# Reading a minibinder interface, mutant by mutant

The target is a phage-related protein.

Target sequence: MVEKFLYPCVITEDDGVFYVNFPDFEACFTDGDTLDEALYNAKEVLTAVLLDMAEHGEAFPKVGKPTPENGGMVVYVDVVKSYVLAKASNQSVKKTLTVPKWLNDMATEKGLNFSQLLQKAIREELQV

Starting binder sequence: MSLEEFLRRLAREVAGGNEELSEKYQKYAKRYLQLKELGLSPKTLKILAKAMARQLRKVDPSVTLKDFEDYVEELIRYQ

The predicted pose of the binder on its target:
Amino acid sequence: MVEKFLYPCVITEDDGVFYVNFPDFEACFTDGDTLDEALYNAKEVLTAVLLDMAEHGEAFPKVGKPTPENGGMVVYVDVVKSYVLAKASNQSVKKTLTVPKWLNDMATEKGLNFSQLLQKAIREELQV
Amino acid sequence: MSLEEFLRRLAREVAGGNEELSEKYQKYAKRYLQLKELGLSPKTLKILAKAMARQLRKVDPSVTLKDFEDYVEELIRYQ
């Protein structure tokens, strides 16, 4: 089972815009022109705020249970904990890999950084 | 003068004495800069700035996205 942060956001609609606010955080909000866009942006902003807090050693807020007074939809947004905590630790591990000789020789001749390229590819696959 | 003191003084100036607006300018710009330093994409930062300007407009409807972006830009130049 993957451990996740779970924080509620309150989504309200006004004039065709979906406003998203995370009440457990100071100044953590976004919006979107569709619900789908607003939820995508909500996950991005929550992830960024948690990463920033982890990097600066800030305590994560207690998870609240908001009851919107003016009508709103409460949606819980998740963020993988191991991603946030691992990135904040900035720890590297060794991996032993093999590549075809022709590819290795060409990459080495151009001075490519295998570690950076691998990390970029992994982040793209994980969508991080 | 510290960045936080500069941020506060500039916010009071742009808010025209509106304390709620001044406090929100400071809070939102601080969050924006923290996330910018984290390396968020320009697209995501623009979306965030738009959302922040919209929140400021709930206090003062005359606030534009450019007003918020100019405030942030002054803080960046001060650093």

Every structure and binding outcome here is predicted by computation, not measured.

## 1. Asparagine in place of Lys27

The starting binder is our reference, and a mutant replaces it only by ranking higher. Its Lys27, in helix 2, lies against the target's Glu26 and Ala27 and forms a salt bridge with that glutamate. If asparagine were put here, binding would be expected to suffer.

The mutant has no reliable placement on the target. Short, neutral asparagine probably gives up both the charge pairing and the packing of lysine's long carbon chain.

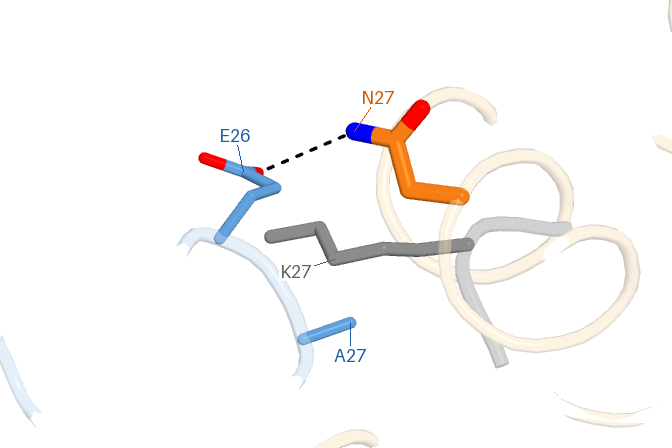
Asparagine (orange) in place of the binder's Lys27 (gray), with the target's Glu26 and Ala27 in blue. These views use one predicted model apiece and draw its polar contacts as dashes; some don't hold up in repeat predictions, and the text doesn't count them.

## 2. Alanine in place of Arg31, isoleucine in place of Gln34, glutamate in place of Arg54

The binder's Arg31 hydrogen-bonds to the backbone of target Glu26 and Ala27 and touches target Val49. Its Gln34 meets target Asp52, while its Arg54 rests on target Val17 and Tyr19 and pairs with target Asp31. With all three mutations introduced, predicted affinity falls sharply.

No convincing complex emerges. A glutamate facing target Asp31 may be repelled, but this mutant cannot separate the three effects.

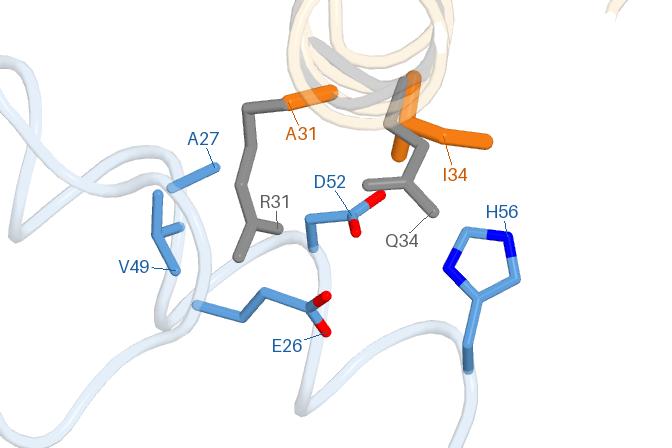
Alanine and isoleucine in place of Arg31 and Gln34, overlaid on the reference pose near target Glu26, Ala27, Val49 and Asp52.

## 3. Lysine in place of Arg54

This mutation keeps the positive charge that the binder's Arg54 offers to target Asp31, beside target Val17 and Tyr19. The lysine mutant's computed affinity decreases.

Its position on the target is uncertain. Charge alone seems insufficient, and arginine's reach and flat guanidinium group may matter too.

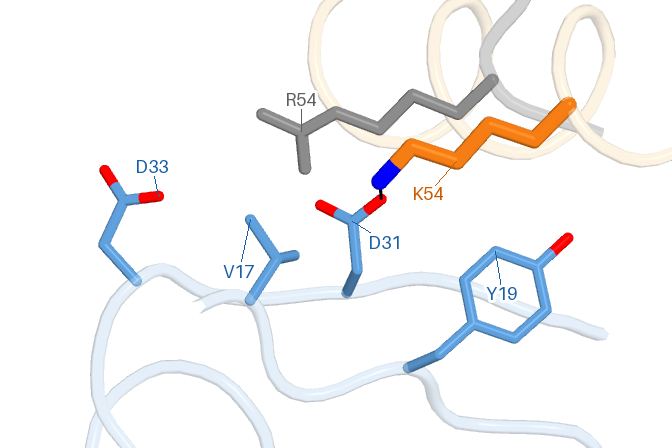
Lysine in place of Arg54, with target Val17, Tyr19, Asp31 and Asp33.

## 4. Valine in place of Ala51

The binder's Ala51, in helix 3, sits against Phe29 and Thr30 on a target strand. Predicted binding after the change to valine: reduced.

The modelling settles on no dependable arrangement. Helix and strand probably lie too close here for a branched side chain.

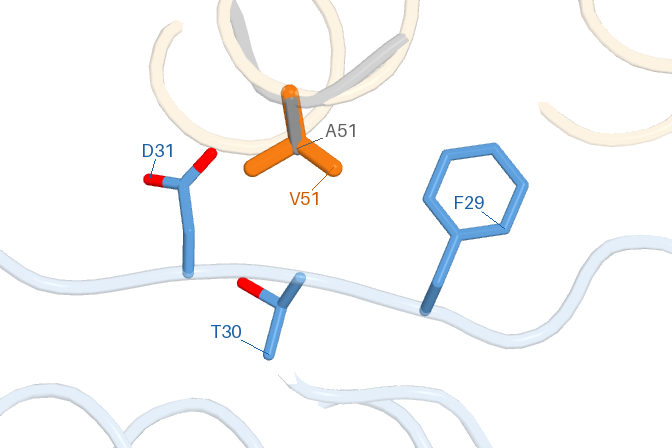
Valine in place of Ala51, overlaid on the reference pose beside target Phe29, Thr30 and Asp31.

## 5. Isoleucine in place of Leu48

Leu48, in the binder's helix 3, only grazes the target's Phe29 and Val45. If isoleucine took its place, binding would be expected to improve greatly.

Isoleucine itself just brushes target Val45, so its own contacts do not explain the gain. Elsewhere, binder Arg54 adds a salt bridge to target Asp33, and binder Lys58 reaches target Tyr19. Branching nearer the backbone may seat the whole helix better. This mutant becomes the reference.

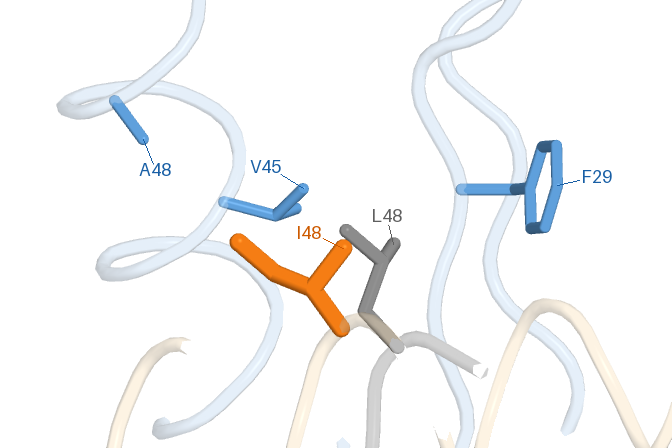
Isoleucine in place of Leu48, with target Phe29, Val45 and Ala48.

## 6. Valine in place of Leu40

Leu40, in the loop between binder helices 2 and 3, leans on Ala48 of a target helix. With valine introduced, modelled affinity falls.

Valine hardly reaches that alanine, and the binder's Leu35 and Leu38 lose contact with target Val49 and Ala48, respectively. Shortening one side chain appears to loosen a whole hydrophobic cluster.

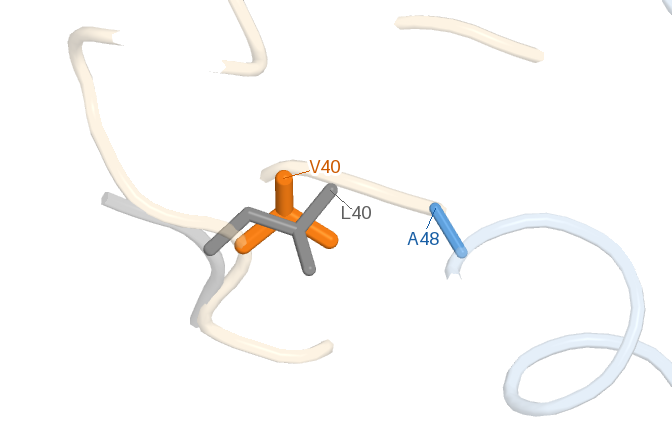
Valine in place of Leu40, beside target Ala48.

## 7. Asparagine in place of Leu35, glycine in place of Leu38, lysine in place of Ile48

The binder's Leu35 covers target Ala48 and Val49, its Leu38 touches target Ala48, Leu51 and Asp52, and its Ile48 skims target Val45. This mutant's predicted affinity decreases steeply.

It cannot be placed with confidence. Stripping nonpolar surface from opposite the target helix is a likely cause, though no single mutation can be blamed.

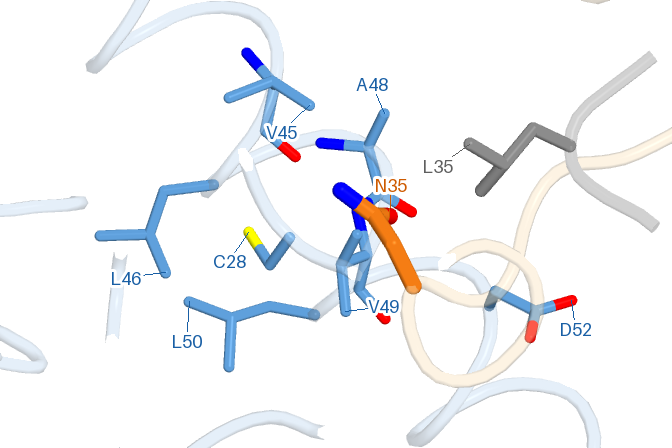
Asparagine in place of Leu35, overlaid on the reference pose near target Val45, Ala48, Val49 and Asp52.

## 8. Isoleucine in place of Gln55

Gln55, in the binder's helix 3, lies against target Phe29. Computed binding after the change to isoleucine: greatly reduced.

Isoleucine touches both Tyr19 and Phe29 of the target, and binder Lys58 gains a salt bridge to target Asp14. However, binder Leu35 and Leu38 lose their contacts with target Val49 and Ala48. The binder may tilt toward the strands at the helix's expense, although the contacts do not fully explain so large a drop.

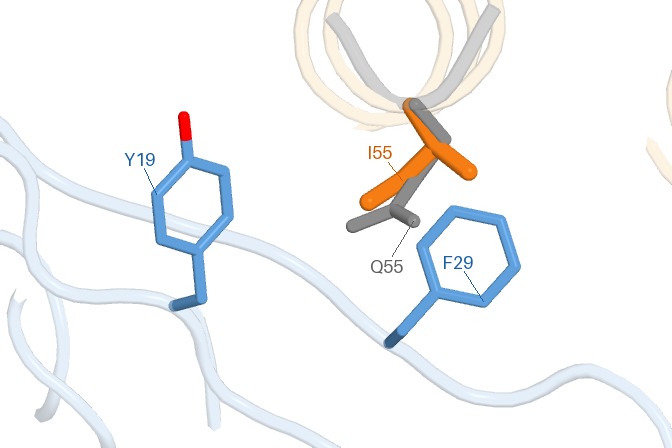
Isoleucine in place of Gln55, with target Tyr19 and Phe29.

## 9. Histidine in place of Leu38, methionine in place of Ala51, tryptophan in place of Met52

The binder's Leu38 meets target Ala48, Leu51 and Asp52. Its Ala51 and Met52 both touch target Phe29, and the alanine also meets target Thr30. If these mutations were made together, predicted binding would be severely compromised.

The binder shifts. Its histidine hydrogen-bonds to target Glu55, its new methionine contacts target Cys28 and Phe29, and its tryptophan finds no lasting partner. Binder Lys27, Tyr28 and Arg31 all lose contacts. Added bulk may force the move, but the individual effects are unresolved.

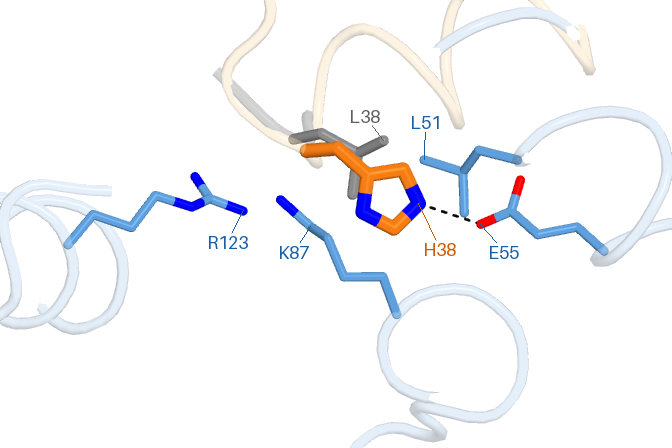
Histidine in place of Leu38, with the reference overlaid on the new pose near target Leu51, Glu55 and Lys87.

## 10. Leucine in place of Arg54

In the reference, Arg54 lies over target Val17 and Tyr19 and forms salt bridges with target Asp31 and Asp33. With leucine introduced, predicted affinity falls a long way.

No trustworthy complex results. Leucine cannot pair with either aspartate. Taken with the lysine mutant, this suggests that the site favors both arginine's charge and its shape.

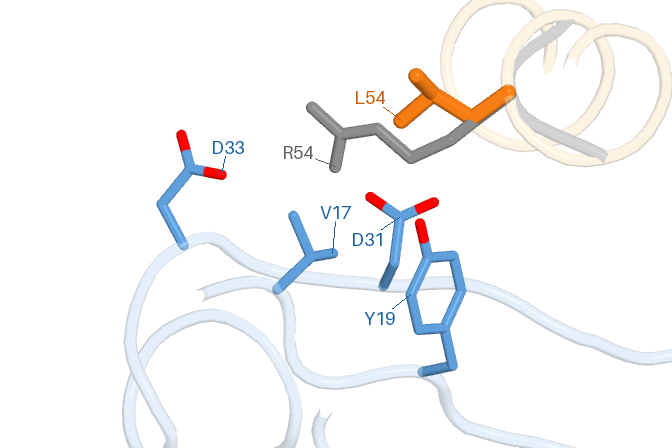
Leucine in place of Arg54, overlaid on the reference pose with target Val17, Tyr19, Asp31 and Asp33.

## 11. Arginine in place of Ile47

Ile47, in the binder's helix 3, touches the target's Asn41. The arginine mutant's modelled affinity increases.

Arginine forms salt bridges with target Asp31, Asp33 and Glu37. Binder Gln34, Thr44 and Ile48 gain packing, while binder Arg54 loses some and binder Arg31 gives up its hydrogen bond to target Ala27. A long, positive side chain probably suits this acidic patch well enough to outweigh the losses. This mutant is the new reference.

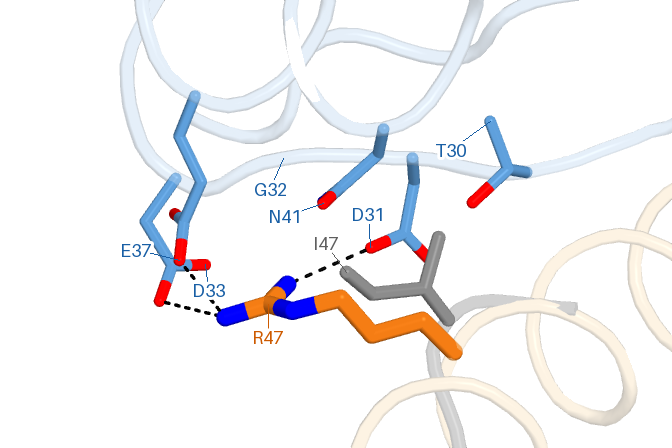
Arginine in place of Ile47, with the earlier binder overlaid on the new pose near target Asp31, Asp33, Glu37 and Asn41.

## 12. Histidine in place of Arg31

The binder's Arg31 now hydrogen-bonds to the backbone of target Glu26 and rests on target Ala27 and Val49. Predicted binding after the change to histidine: weaker.

Histidine still bonds to target Glu26 and touches target Ala27, but misses the valine. Binder Lys27 loses its salt bridge, and binder Gln34 leaves target Asp52. Histidine is probably too short to span the target's loop and helix.

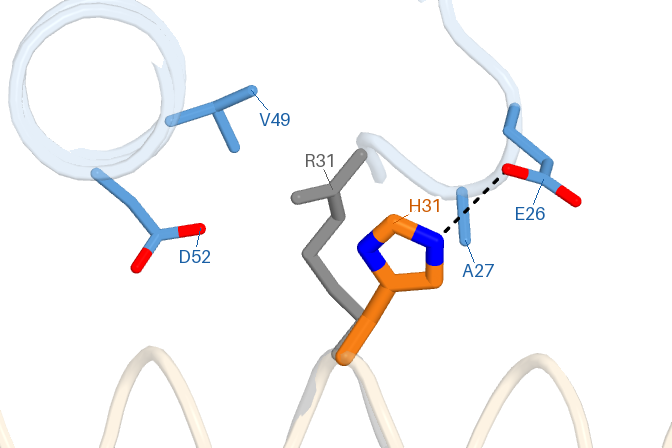
Histidine in place of Arg31, with target Glu26, Ala27, Val49 and Asp52.

## 13. Arginine in place of Lys50

Lys50, in the binder's helix 3, forms a salt bridge with target Asp31. If arginine stood here, binding would be expected to improve.

Arginine keeps that bridge, adds one to target Asp33 and lies against target Val17. Its broad guanidinium group seems better able than lysine's amine to engage both aspartates. The mutation joins the reference.

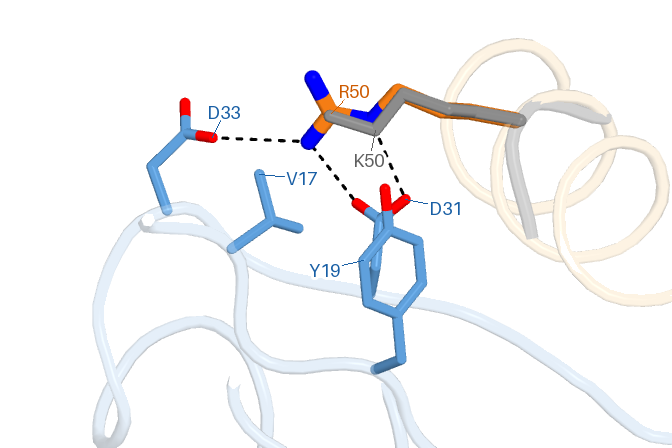
Arginine in place of Lys50, with target Val17, Tyr19, Asp31 and Asp33.

## 14. Isoleucine in place of Lys27, tyrosine in place of Lys36, serine in place of Thr44

The binder's Lys27 pairs with target Glu26, its Lys36 has no consistent target partner, and its Thr44 touches and hydrogen-bonds to target Glu44. With these mutations introduced, computed affinity rises.

Isoleucine keeps the packing against target Glu26 without the salt bridge, and serine keeps the hydrogen bond. Tyrosine reaches target Asn113 and bonds to the backbone of target Phe114. That extra foothold may help, but no mutation here is tested alone. All three pass into the reference.

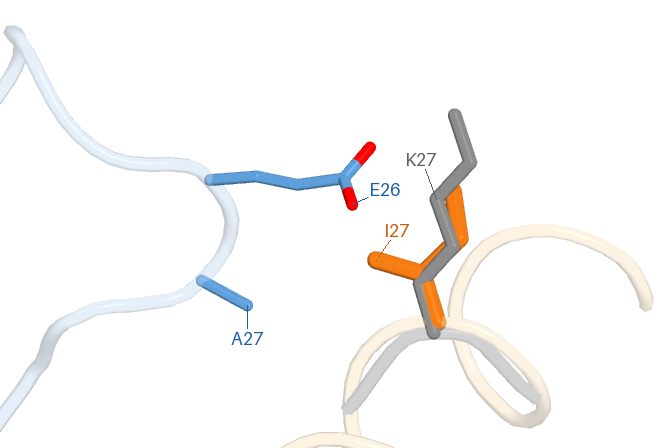
Isoleucine in place of Lys27, with the earlier binder overlaid on the new pose beside target Glu26 and Ala27.

## 15. Valine in place of Leu38

Leu38, in the binder's helix 2, now contacts target Ala48 and Asp52. The valine mutant's predicted affinity is roughly maintained.

Valine keeps both contacts, and binder Leu40 gains one with target Glu44. A smaller hydrophobic side chain apparently suffices. The reference retains leucine.

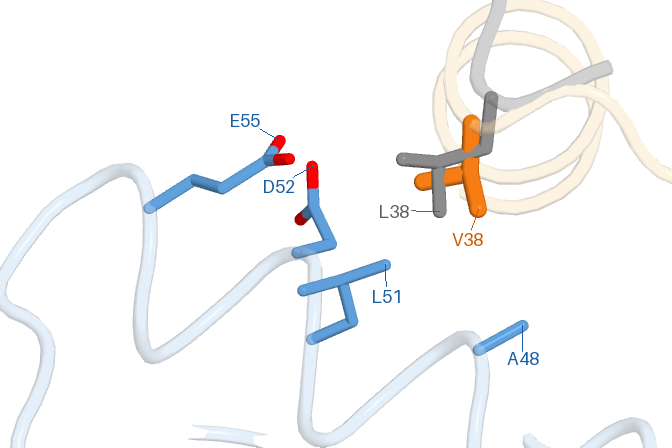
Valine in place of Leu38, with target Ala48, Leu51, Asp52 and Glu55.

## 16. Isoleucine in place of Leu35

The reference's Leu35 sits against target Ala48. Modelled binding after the change to isoleucine: about the same.

Isoleucine also reaches target Val49, and binder Ala51 gains a backbone hydrogen bond to target Asp31. Meanwhile, binder Leu38 and Ile48 lose touch with target Asp52 and Thr30, respectively. Gains and losses plausibly cancel, and the reference stays as it is.

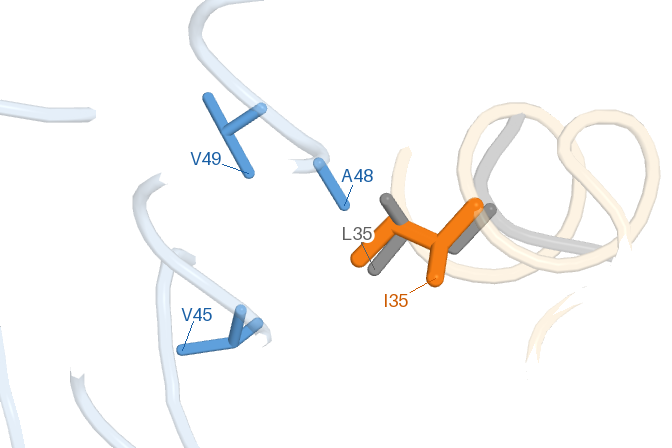
Isoleucine in place of Leu35, with target Val45, Ala48 and Val49.

## 17. Glycine in place of Leu38

This mutation removes the binder side chain that meets target Ala48 and Asp52. If it were made, binding would be expected to weaken.

Glycine makes no persistent contact with the target, and interactions elsewhere reshuffle, including a new salt bridge from binder Lys43 to target Glu37. Since valine is tolerated, the position probably needs some nonpolar bulk. Glycine's flexibility may also unsettle the helix.

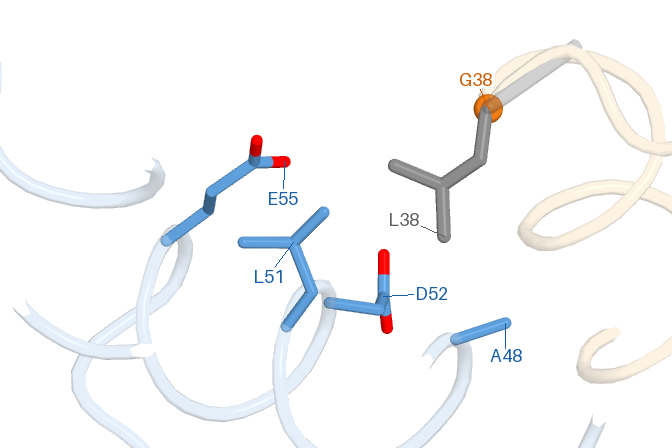
Glycine in place of Leu38, with target Ala48, Leu51, Asp52 and Glu55.

## What the target wants from a binder

The best design overall is mutant 14, predicted to bind far better than the start. It differs from the start by Ile27, Tyr36, Ser44, Arg47, Ile48 and Arg50.

Final binder sequence: MSLEEFLRRLAREVAGGNEELSEKYQIYAKRYLQLYELGLSPKSLKRIARAMARQLRKVDPSVTLKDFEDYVEELIRYQ

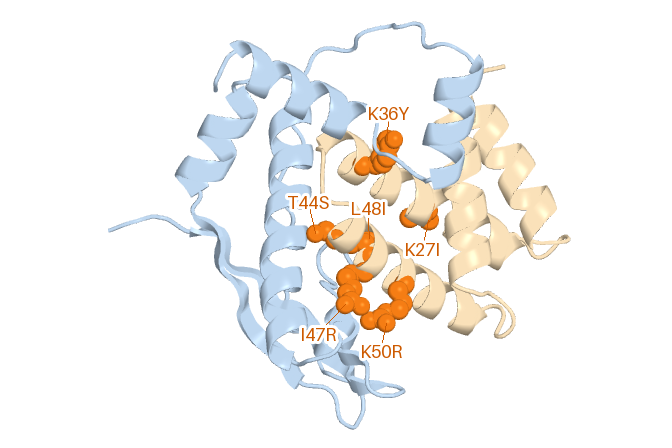
The final complex, with the target pale blue, the binder pale orange and side chains that differ from the start as orange spheres.

The predictions favor arginines at binder positions 47, 50 and 54, facing the target's acidic Asp14, Asp31, Asp33 and Glu37. Lysine does less well at both 50 and 54. On the same binder helix, they favor isoleucine over leucine at 48, a small alanine at 51 and glutamine over isoleucine at 55.

Around the target's Ala48, they favor hydrophobic side chains at binder positions 35, 38 and 40. Isoleucine is tolerated at 35 and valine at 38, while 40 prefers leucine's reach. Binder position 31 is best served, among the residues tried, by an arginine linking the target's loop and helix. The binder's Ile27, Tyr36 and Ser44 are supported only as a set.

The predictions argue against replacing the binder's Arg31 or Arg54, enlarging its Ala51, shortening its Leu40, and putting asparagine at 27 or glycine at 38. They also caution against judging a mutation by its own contacts, since a local gain can come with losses across the interface.